# Fitting a nanobody to the surface of an HMA domain

A polar protein surface poses a problem of exchange: its charged side chains and exposed peptide groups are already well served by water, and a binder must replace whatever it displaces. The target here was an HMA domain-containing protein from Candidatus Lambdaproteobacteria, at a site where helix, strand and loop meet among acidic and basic residues.

Target: MKNATLKVEKMKCGGCTSKVEGIAKEFGLAEAKASFETGLLELGFEGDPDLNQLAQKITQAGYPAQLG

Starting nanobody: QVQLVETGGGLVQAGGSLRLSCAASGNDEPFYVMGWYRQAPGKQRELVAAISSLGYTNYADSVQGRFTISRDNAKNAVYLQMNSLTPEDTAVYFCNARTYKSAGASKPEYYWGQGTQVTVSS

Structure prediction before any mutation:
Amino acid sequence: MKNATLKVEKMKCGGCTSKVEGIAKEFGLAEAKASFETGLLELGFEGDPDLNQLAQKITQAGYPAQLG
Amino acid sequence: QVQLVETGGGLVQAGGSLRLSCAASGNDEPFYVMGWYRQAPGKQRELVAAISSLGYTNYADSVQGRFTISRDNAKNAVYLQMNSLTPEDTAVYFCNARTYKSAGASKPEYYWGQGTQVTVSS
Repeated sequence: MKNATLKVEKMKCGGCTSKVEGIAKEFGLAEAKASFETGLLELGFEGDPDLNQLAQKITQAGYPAQLG
Repeated sequence: QVQLVETGGGLVQAGGSLRLSCAASGNDEPFYVMGWYRQAPGKQRELVAAISSLGYTNYADSVQGRFTISRDNAKNAVYLQMNSLTPEDTAVYFCNARTYKSAGASKPEYYWGQGTQVTVSS
């Protein structure tokens, strides 16, 4: 299991984190946990998914996101 | 009672092509991810390719550019087009599907097919 973290802005409540987690799961990540307190989305996955593309999808949903 | 059934394996000459198919039954909703893993004798099972319900793909480096994964959400089916095969592609190929019991479930559920043999001769 590989891990990565995205910084995600504008998450203000549990509804926002659930939406961001859902995008990651629909993108194909195995595990996704977001926190509006830290602004982090922690990911678990196999292989080499395009995490930059995931960040773009999350941004397009209204939550500016980037690797790091 | 989720059941995955693979077809399309067989024997092929190096440089040749095969198309694998896998159909899933027993689940009313499309799986979040469907894909293919393979296991050669004496080696660990490894990811070959995966495709999300939204069409996002993830390929192992060793097959990038040679294999193409696709899916049909209405049929709960996943396909693997394998081109430019080499003897190193010889393995049992397993269909895999992943879902979650609910949108908020933290733990995925995984399902596996029985496997189909692919043998590439030199």

Nothing was measured in a laboratory; every structure and every effect was computed. Each design was made from, and compared with, the best one so far, called the template. All substitutions were in the nanobody, which is numbered sequentially rather than by an antibody scheme. Its binding loops are CDR1, CDR2 and CDR3.

## 1. Positions 56, 98, 104 and 105

The substitutions were Y to F at position 56 in CDR2 and, in CDR3, R to E at position 98, G to D at position 104 and A to D at position 105. The starting nanobody had no reliable placement on the target, so the old residues had no assignable contacts. Predicted affinity was lower. The more acidic CDR3 brought no settled pose, leaving the cause unclear.

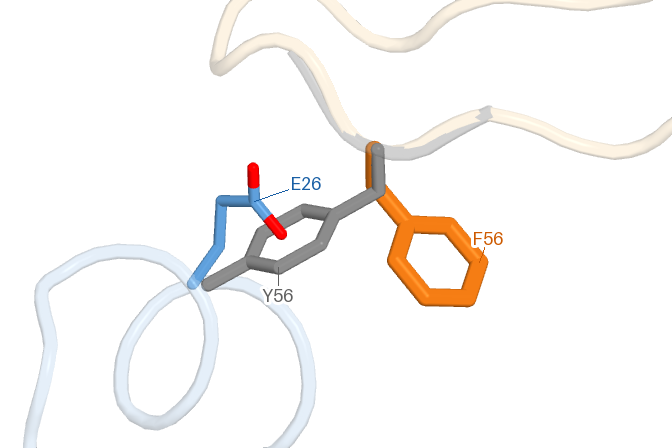
Y to F at position 56 near target E26, with the old binder overlaid on the new pose; close-ups show old side chains gray, new ones orange and target residues blue. The close-ups each come from a single predicted structure, whose polar contacts are dashed; the discussion ignores those that don't recur across predictions.

## 2. Positions 32, 52, 56 and 98

This design combined Y to L at position 32 in CDR1, S to A at position 52 and Y to R at position 56 in CDR2, and R to A at position 98. None had a known partner. The modelled interaction got weaker, with no trustworthy contacts to explain why.

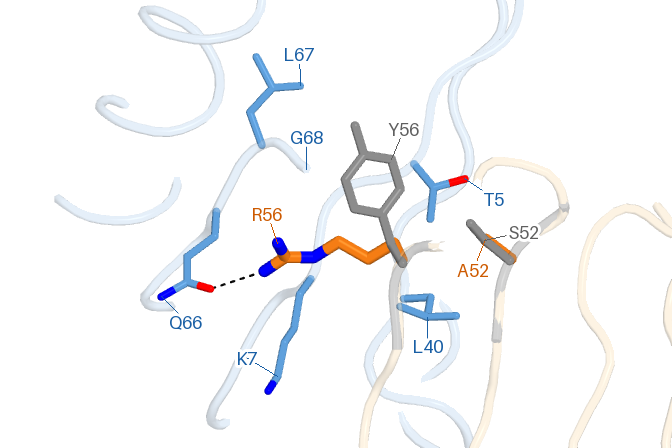
Y to R at position 56 and S to A at position 52 near target T5, K7 and L40, with the old binder overlaid on the new pose.

## 3. Positions 52, 54 and 108

CDR2 received S to E at position 52 and L to P at position 54, and CDR3 received P to G at position 108, again without established contacts. The set was computed to be unfavorable. Exchanging prolines alters a loop's freedom, but the pose remained too uncertain to interpret.

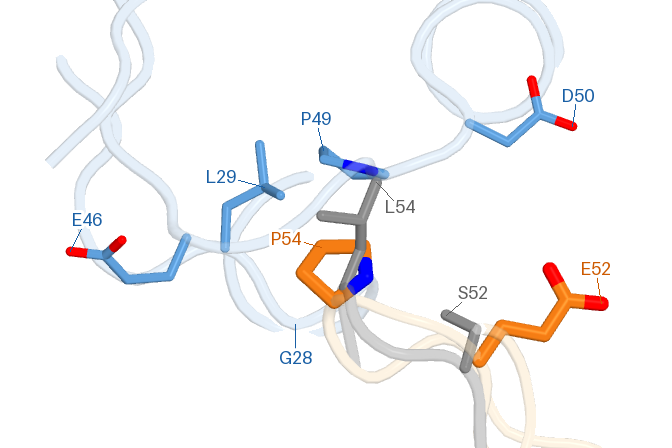
S to E at position 52 and L to P at position 54 near target G28, L29 and E46, with the old binder overlaid on the new pose.

## 4. Positions 54 and 108

L to D at position 54 accompanied P to V at position 108; neither old residue had a defined partner. Predicted affinity fell. No dependable pose emerged, and the starting sequence remained the template.

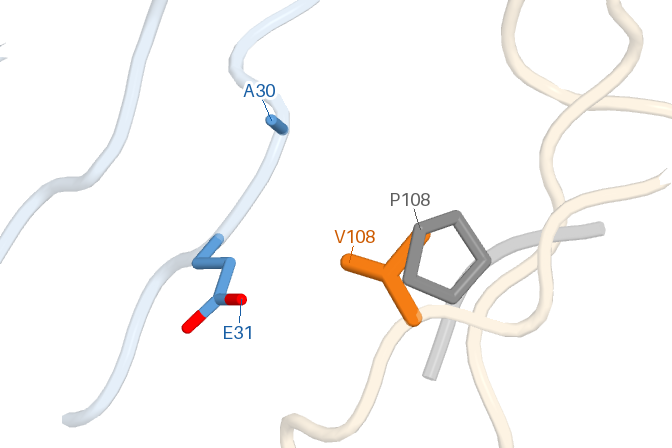
P to V at position 108 near target A30 and E31.

## 5. Positions 32, 33, 106 and 108

CDR1 took Y to N at position 32 and V to T at position 33, while CDR3 took S to T at position 106 and P to A at position 108. The old contacts were still undefined. The modelled interaction became far stronger, and this design became the template.

A definite pose appeared. Binder T106 and A108 formed backbone-to-backbone hydrogen bonds with target A32 and A30 respectively and rested against them, T106 also touching target K33. Binder T33 hydrogen-bonded to the backbone of target G28, and N32 grazed target K25. CDR3 apparently paired with a strand edge, helped perhaps by threonine's preference for extended backbone and by the amide hydrogen that proline lacks. Yet glycine and valine at position 108 had supplied that hydrogen without a gain, and no single substitution could be credited.

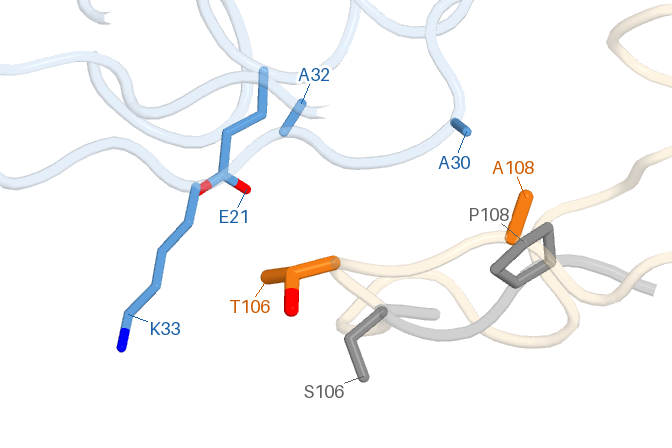
S to T at position 106 and P to A at position 108 beside target A30, A32 and K33.

## 6. Positions 33 and 107

The next pair was T to K at position 33, which had bonded to the backbone of target G28, and K to R at position 107 in CDR3, which had lain against target E31. Predicted affinity was much lower.

Binder R107 gained a salt bridge to target E31, while binder K33 touched G28 without the hydrogen bond. Despite small gains elsewhere, binder N58 lost its bonds to the backbone of target E46 and D48, and framework Y37 lost its packing on E46. The long lysine may have shifted the nanobody, at a cost the salt bridge could not repay.

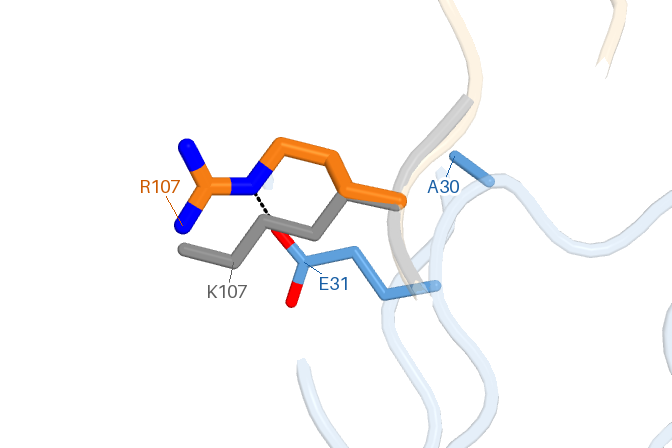
K to R at position 107 beside target A30 and E31.

## 7. Positions 52, 58, 103 and 110

S to Y at position 52 and N to R at position 58 in CDR2 joined A to G at position 103 and Y to F at position 110 in CDR3. S52 had hydrogen-bonded to the backbone of target E26, and N58 to that of target E46 and D48; A103 had brushed target K25, and Y110 had covered target A30. The combination was computed to be strongly unfavorable. The pose became unreliable, plausibly because long side chains could not replace short ones reaching the target's backbone.

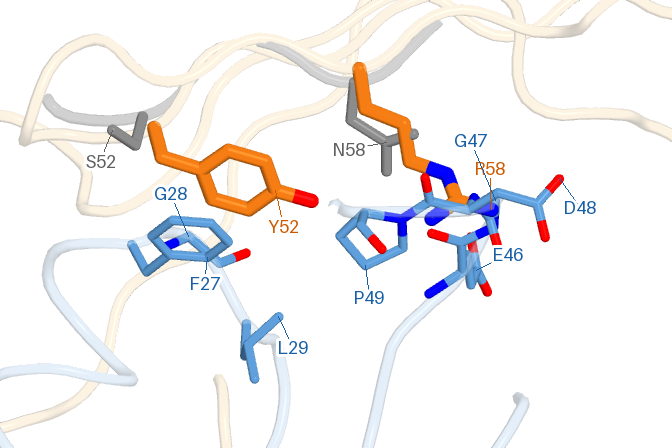
N to R at position 58 and S to Y at position 52, overlaid on the template's pose near target G28, E46 and D48.

## 8. Positions 99 and 101

T to D at position 99 and K to P at position 101 changed CDR3 residues that had no persistent target contact. Predicted affinity rose, and both were carried forward. Neither new residue engaged the target, although binder N32 now hydrogen-bonded to the backbone of target K25. The effect was probably indirect, perhaps a steadier loop around binder Y100.

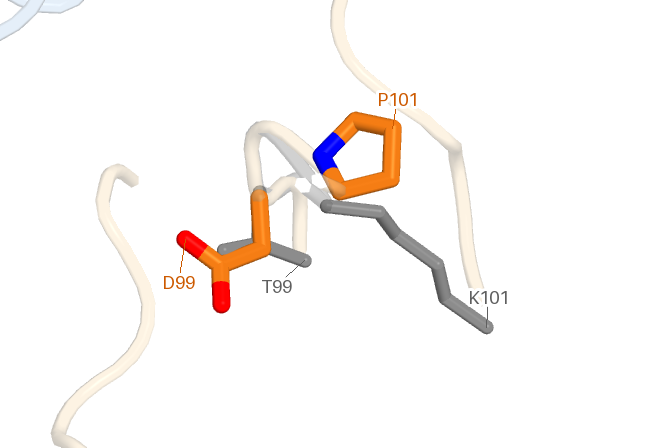
T to D at position 99 and K to P at position 101, with no target residue close enough to draw.

## 9. Positions 33, 53 and 103

This design carried T to V at position 33, S to R at position 53 in CDR2, and A to P at position 103. T33 now only skimmed target G28, S53 had no lasting partner, and the backbone of A103 bonded to target K25. The modelled interaction got stronger, giving a new template.

Binder R53 formed a salt bridge with target E26, V33 settled against G28, and P103 kept the bond to K25. The charge pair was a likely contributor, though proline may also have stiffened CDR3.

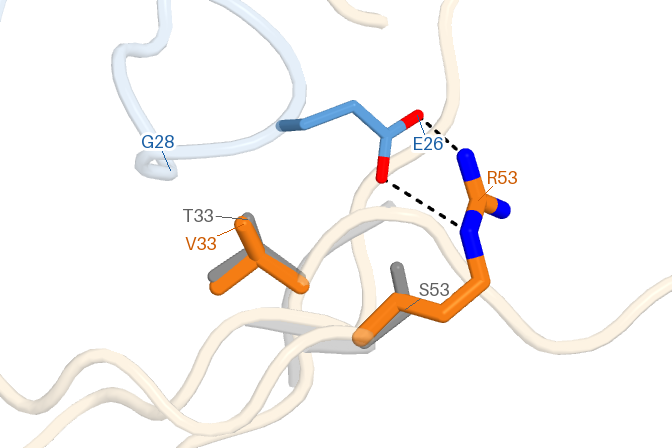
T to V at position 33 and S to R at position 53 beside target E26 and G28.

## 10. Position 33

V to T at position 33 was made alone, exchanging a methyl for a hydroxyl on the residue resting against target G28. It was computed to be favorable and was kept.

Threonine made only faint contact, so the contacts did not explain the gain; a hydroxyl may simply be better tolerated beside exposed backbone. The reversal also suggested that the previous improvement came from R53, P103 or both.

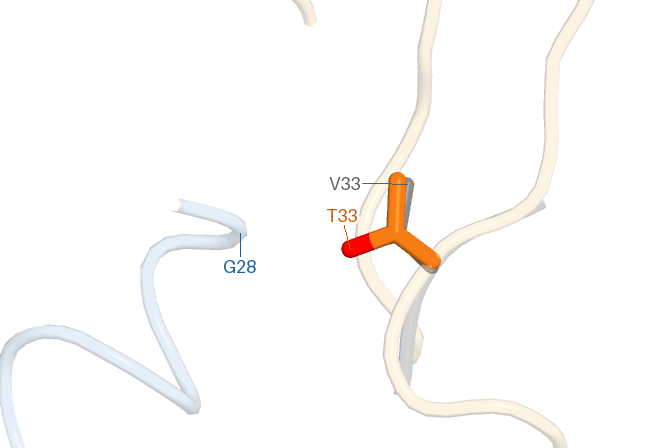
V to T at position 33 beside target G28.

## 11. Positions 33, 53, 108 and 110

T to V at position 33, near target G28, came with R to P at position 53, the partner of target E26. A to L at position 108 and Y to W at position 110 enlarged residues lying on target A30. Predicted affinity dropped sharply, and no reliable pose remained. Valine had already proved inferior, while the missing positive charge and crowding over A30 could each have added to the loss.

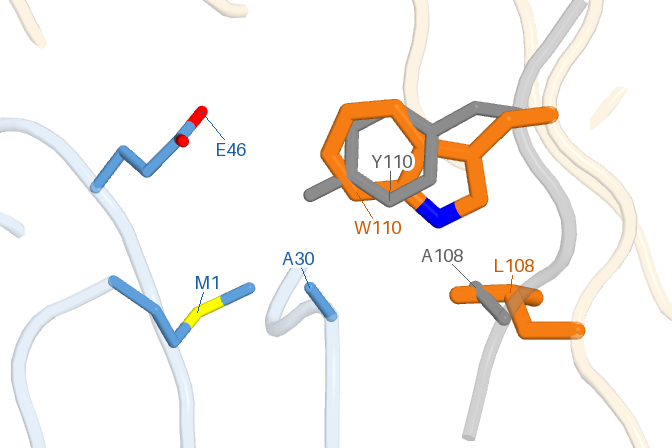
A to L at position 108 and Y to W at position 110, overlaid on the template's pose near target M1, A30 and E46.

## 12. Positions 100, 104, 106 and 108

CDR3 received Y to F at position 100, G to H at position 104, T to G at position 106 and A to P at position 108. Y100 had packed against target K25 and A30 and hydrogen-bonded to the backbone of target L29, A30 and E31. G104 had grazed K25, and T106 and A108 had paired with the strand.

The modelled interaction became far weaker, and the placement uncertain. Phenylalanine lacks the hydroxyl, glycine loosens a strand and proline cannot donate a backbone hydrogen bond, so several supports probably failed together.

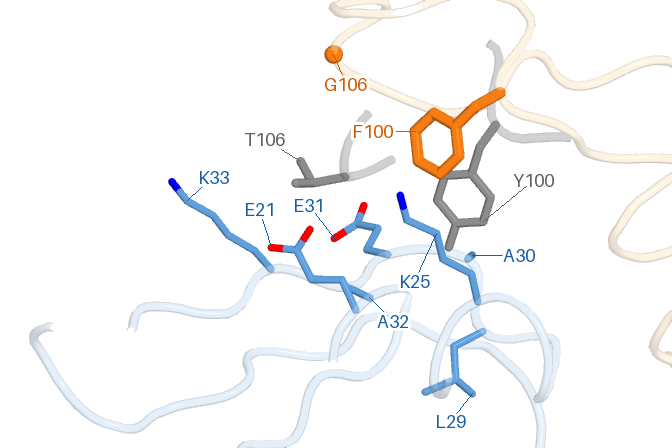
Y to F at position 100 and T to G at position 106, overlaid on the template's pose near target K25 and L29 through K33.

## 13. Positions 53, 58 and 108

R to Q at position 53, N to S at position 58 and A to I at position 108 altered the partners of target E26, the E46–P49 loop and A30 respectively. The set was computed to be highly unfavorable, leaving no credible pose. Glutamine cannot form a salt bridge, serine may fall short of the loop, and isoleucine may crowd the strand.

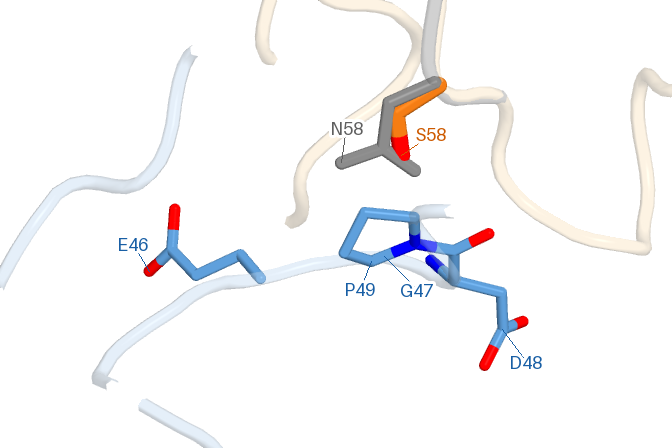
N to S at position 58, overlaid on the template's pose beside target E46, G47, D48 and P49.

## 14. Positions 98, 105 and 106

The substitutions were R to Y at position 98, A to E at position 105 and T to A at position 106. R98 had leaned on target A30, the backbone of A105 had bonded to target K25, and T106 had paired with target A32. Predicted affinity was far lower, and the pose was lost. Backbone atoms survive such substitutions, but the side chains may have been needed to position them.

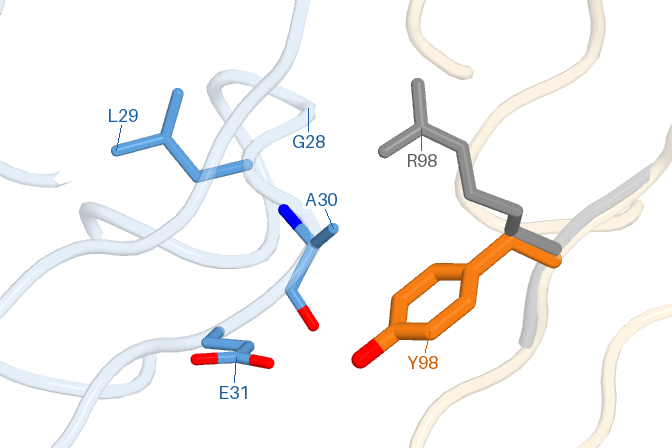
R to Y at position 98, overlaid on the template's pose near target G28, L29, A30 and E31.

## 15. Positions 53 and 108

R to A at position 53 removed the side chain paired with target E26, and A to L at position 108 enlarged the one on target A30. The modelled interaction weakened greatly.

Binder A53 had no stable contact, whereas L108 retained both backbone bonding and packing. However, binder R98 lost its contact with A30 and Y100 its bond to that residue's backbone, while binder Y56 moved from target Q53 toward E26. Leucine may have displaced its neighbors, though its cost could not be separated from that of the salt bridge.

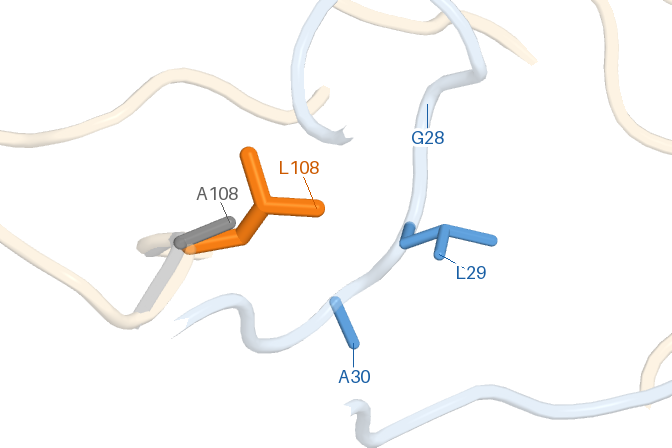
A to L at position 108 beside target G28, L29 and A30.

## 16. Positions 58, 100, 104 and 106

N to K at position 58 changed the residue holding the target's E46–P49 loop. It came with Y to W at position 100, G to V at position 104 and T to S at position 106, which had lain along target K25 and the strand. This was computed to be very unfavorable, with no dependable pose. Lysine and tryptophan keep hydrogen-bond donors, but probably put them in the wrong places.

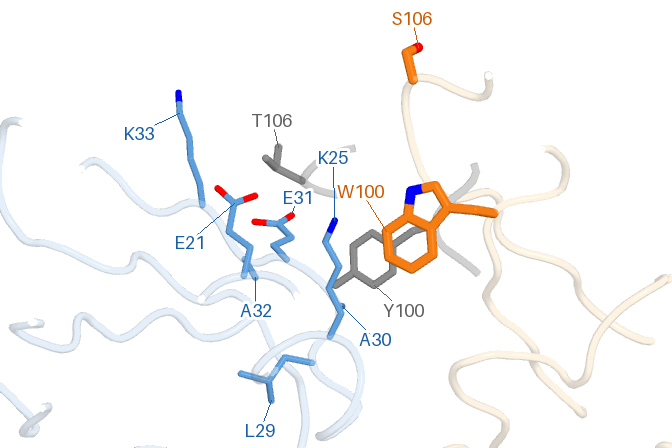
Y to W at position 100 and T to S at position 106, overlaid on the template's pose near target K25 and L29 through K33.

## 17. Positions 52 and 110

S to Y at position 52, bonded to the backbone of target E26, was paired with Y to A at position 110, which covered target A30. Predicted affinity fell steeply, and the nanobody had no clear placement. A ring may not fit where serine sat, and alanine would leave A30 less covered; either could have been responsible.

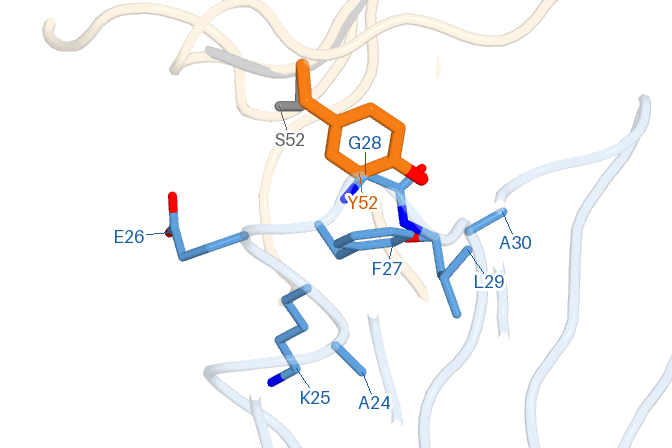
S to Y at position 52, overlaid on the template's pose near target A24 through A30.

## 18. Positions 32, 52, 59 and 100

This design combined N to A at position 32, S to R at position 52, Y to R at position 59 in CDR2, and Y to E at position 100. N32, S52 and Y100 had all hydrogen-bonded to target backbone, while Y59 had lightly touched target D48. The modelled interaction got much weaker and the pose unreliable. Charges complementary to nearby target residues apparently could not replace well-placed neutral groups.

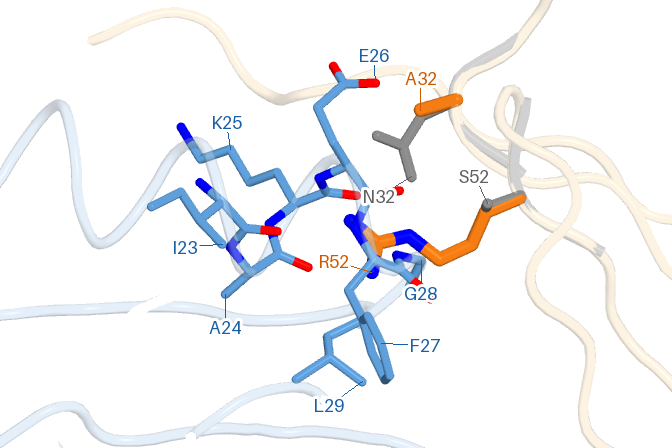
S to R at position 52 and N to A at position 32, overlaid on the template's pose near target K25, E26 and G28.

## 19. Positions 58, 100 and 104

N to M at position 58, Y to N at position 100 and G to M at position 104 replaced residues touching the target's E46–P49 loop, its strand and K25 respectively. The result was computed to be strongly unfavorable, without a settled pose. Methionine lacks asparagine's amide, and asparagine lacks tyrosine's reach and ring, so both backbone anchors were probably lost.

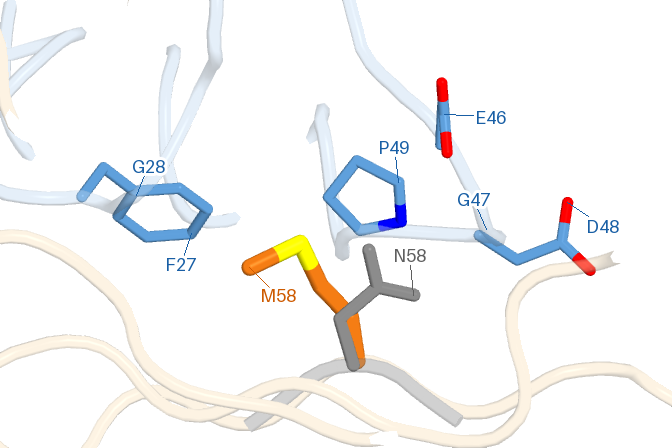
N to M at position 58 near target E46, G47, D48 and P49.

## What this target asks of a binder

The best was design 10, with a confidently modelled interface and far higher predicted affinity than the start. It differed by N32, T33, R53, D99, P101, P103, T106 and A108.

Final nanobody: QVQLVETGGGLVQAGGSLRLSCAASGNDEPFNTMGWYRQAPGKQRELVAAISRLGYTNYADSVQGRFTISRDNAKNAVYLQMNSLTPEDTAVYFCNARDYPSPGATKAEYYWGQGTQVTVSS

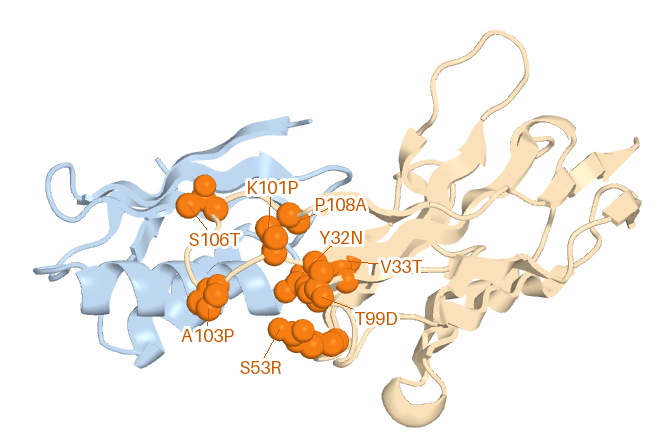
The whole final complex, with the target pale blue, the binder pale orange and side chains differing from the start as orange spheres.

The predictions favor a binder that satisfies the target's exposed backbone. In CDR3, that means threonine at position 106 and a small alanine at 108 pairing with target A32 and A30, tyrosine at 100 bonding to target L29–E31, and R98 and Y110 covering A30. The backbone of binder P103 and A105 meets target K25, with D99 and P101 perhaps shaping the loop.

Short polar side chains suit the other backbone sites: binder N32 at target K25, S52 at target E26, and N58 at target E46 and D48. Threonine is preferred to valine at position 33, and arginine at 53 supplies a charge partner for target E26. Binder Y56 adds aromatic packing against target F27, Q53 and K57, while framework Y37 and L47 meet target E46.

The predictions argue against bulk at binder positions 33, 52 and 108, proline in the pairing strand, replacing N58 or Y100, and gaining a salt bridge at the expense of backbone bonds. Most of these warnings come from combined substitutions, so they are firmer as a pattern than for any one position.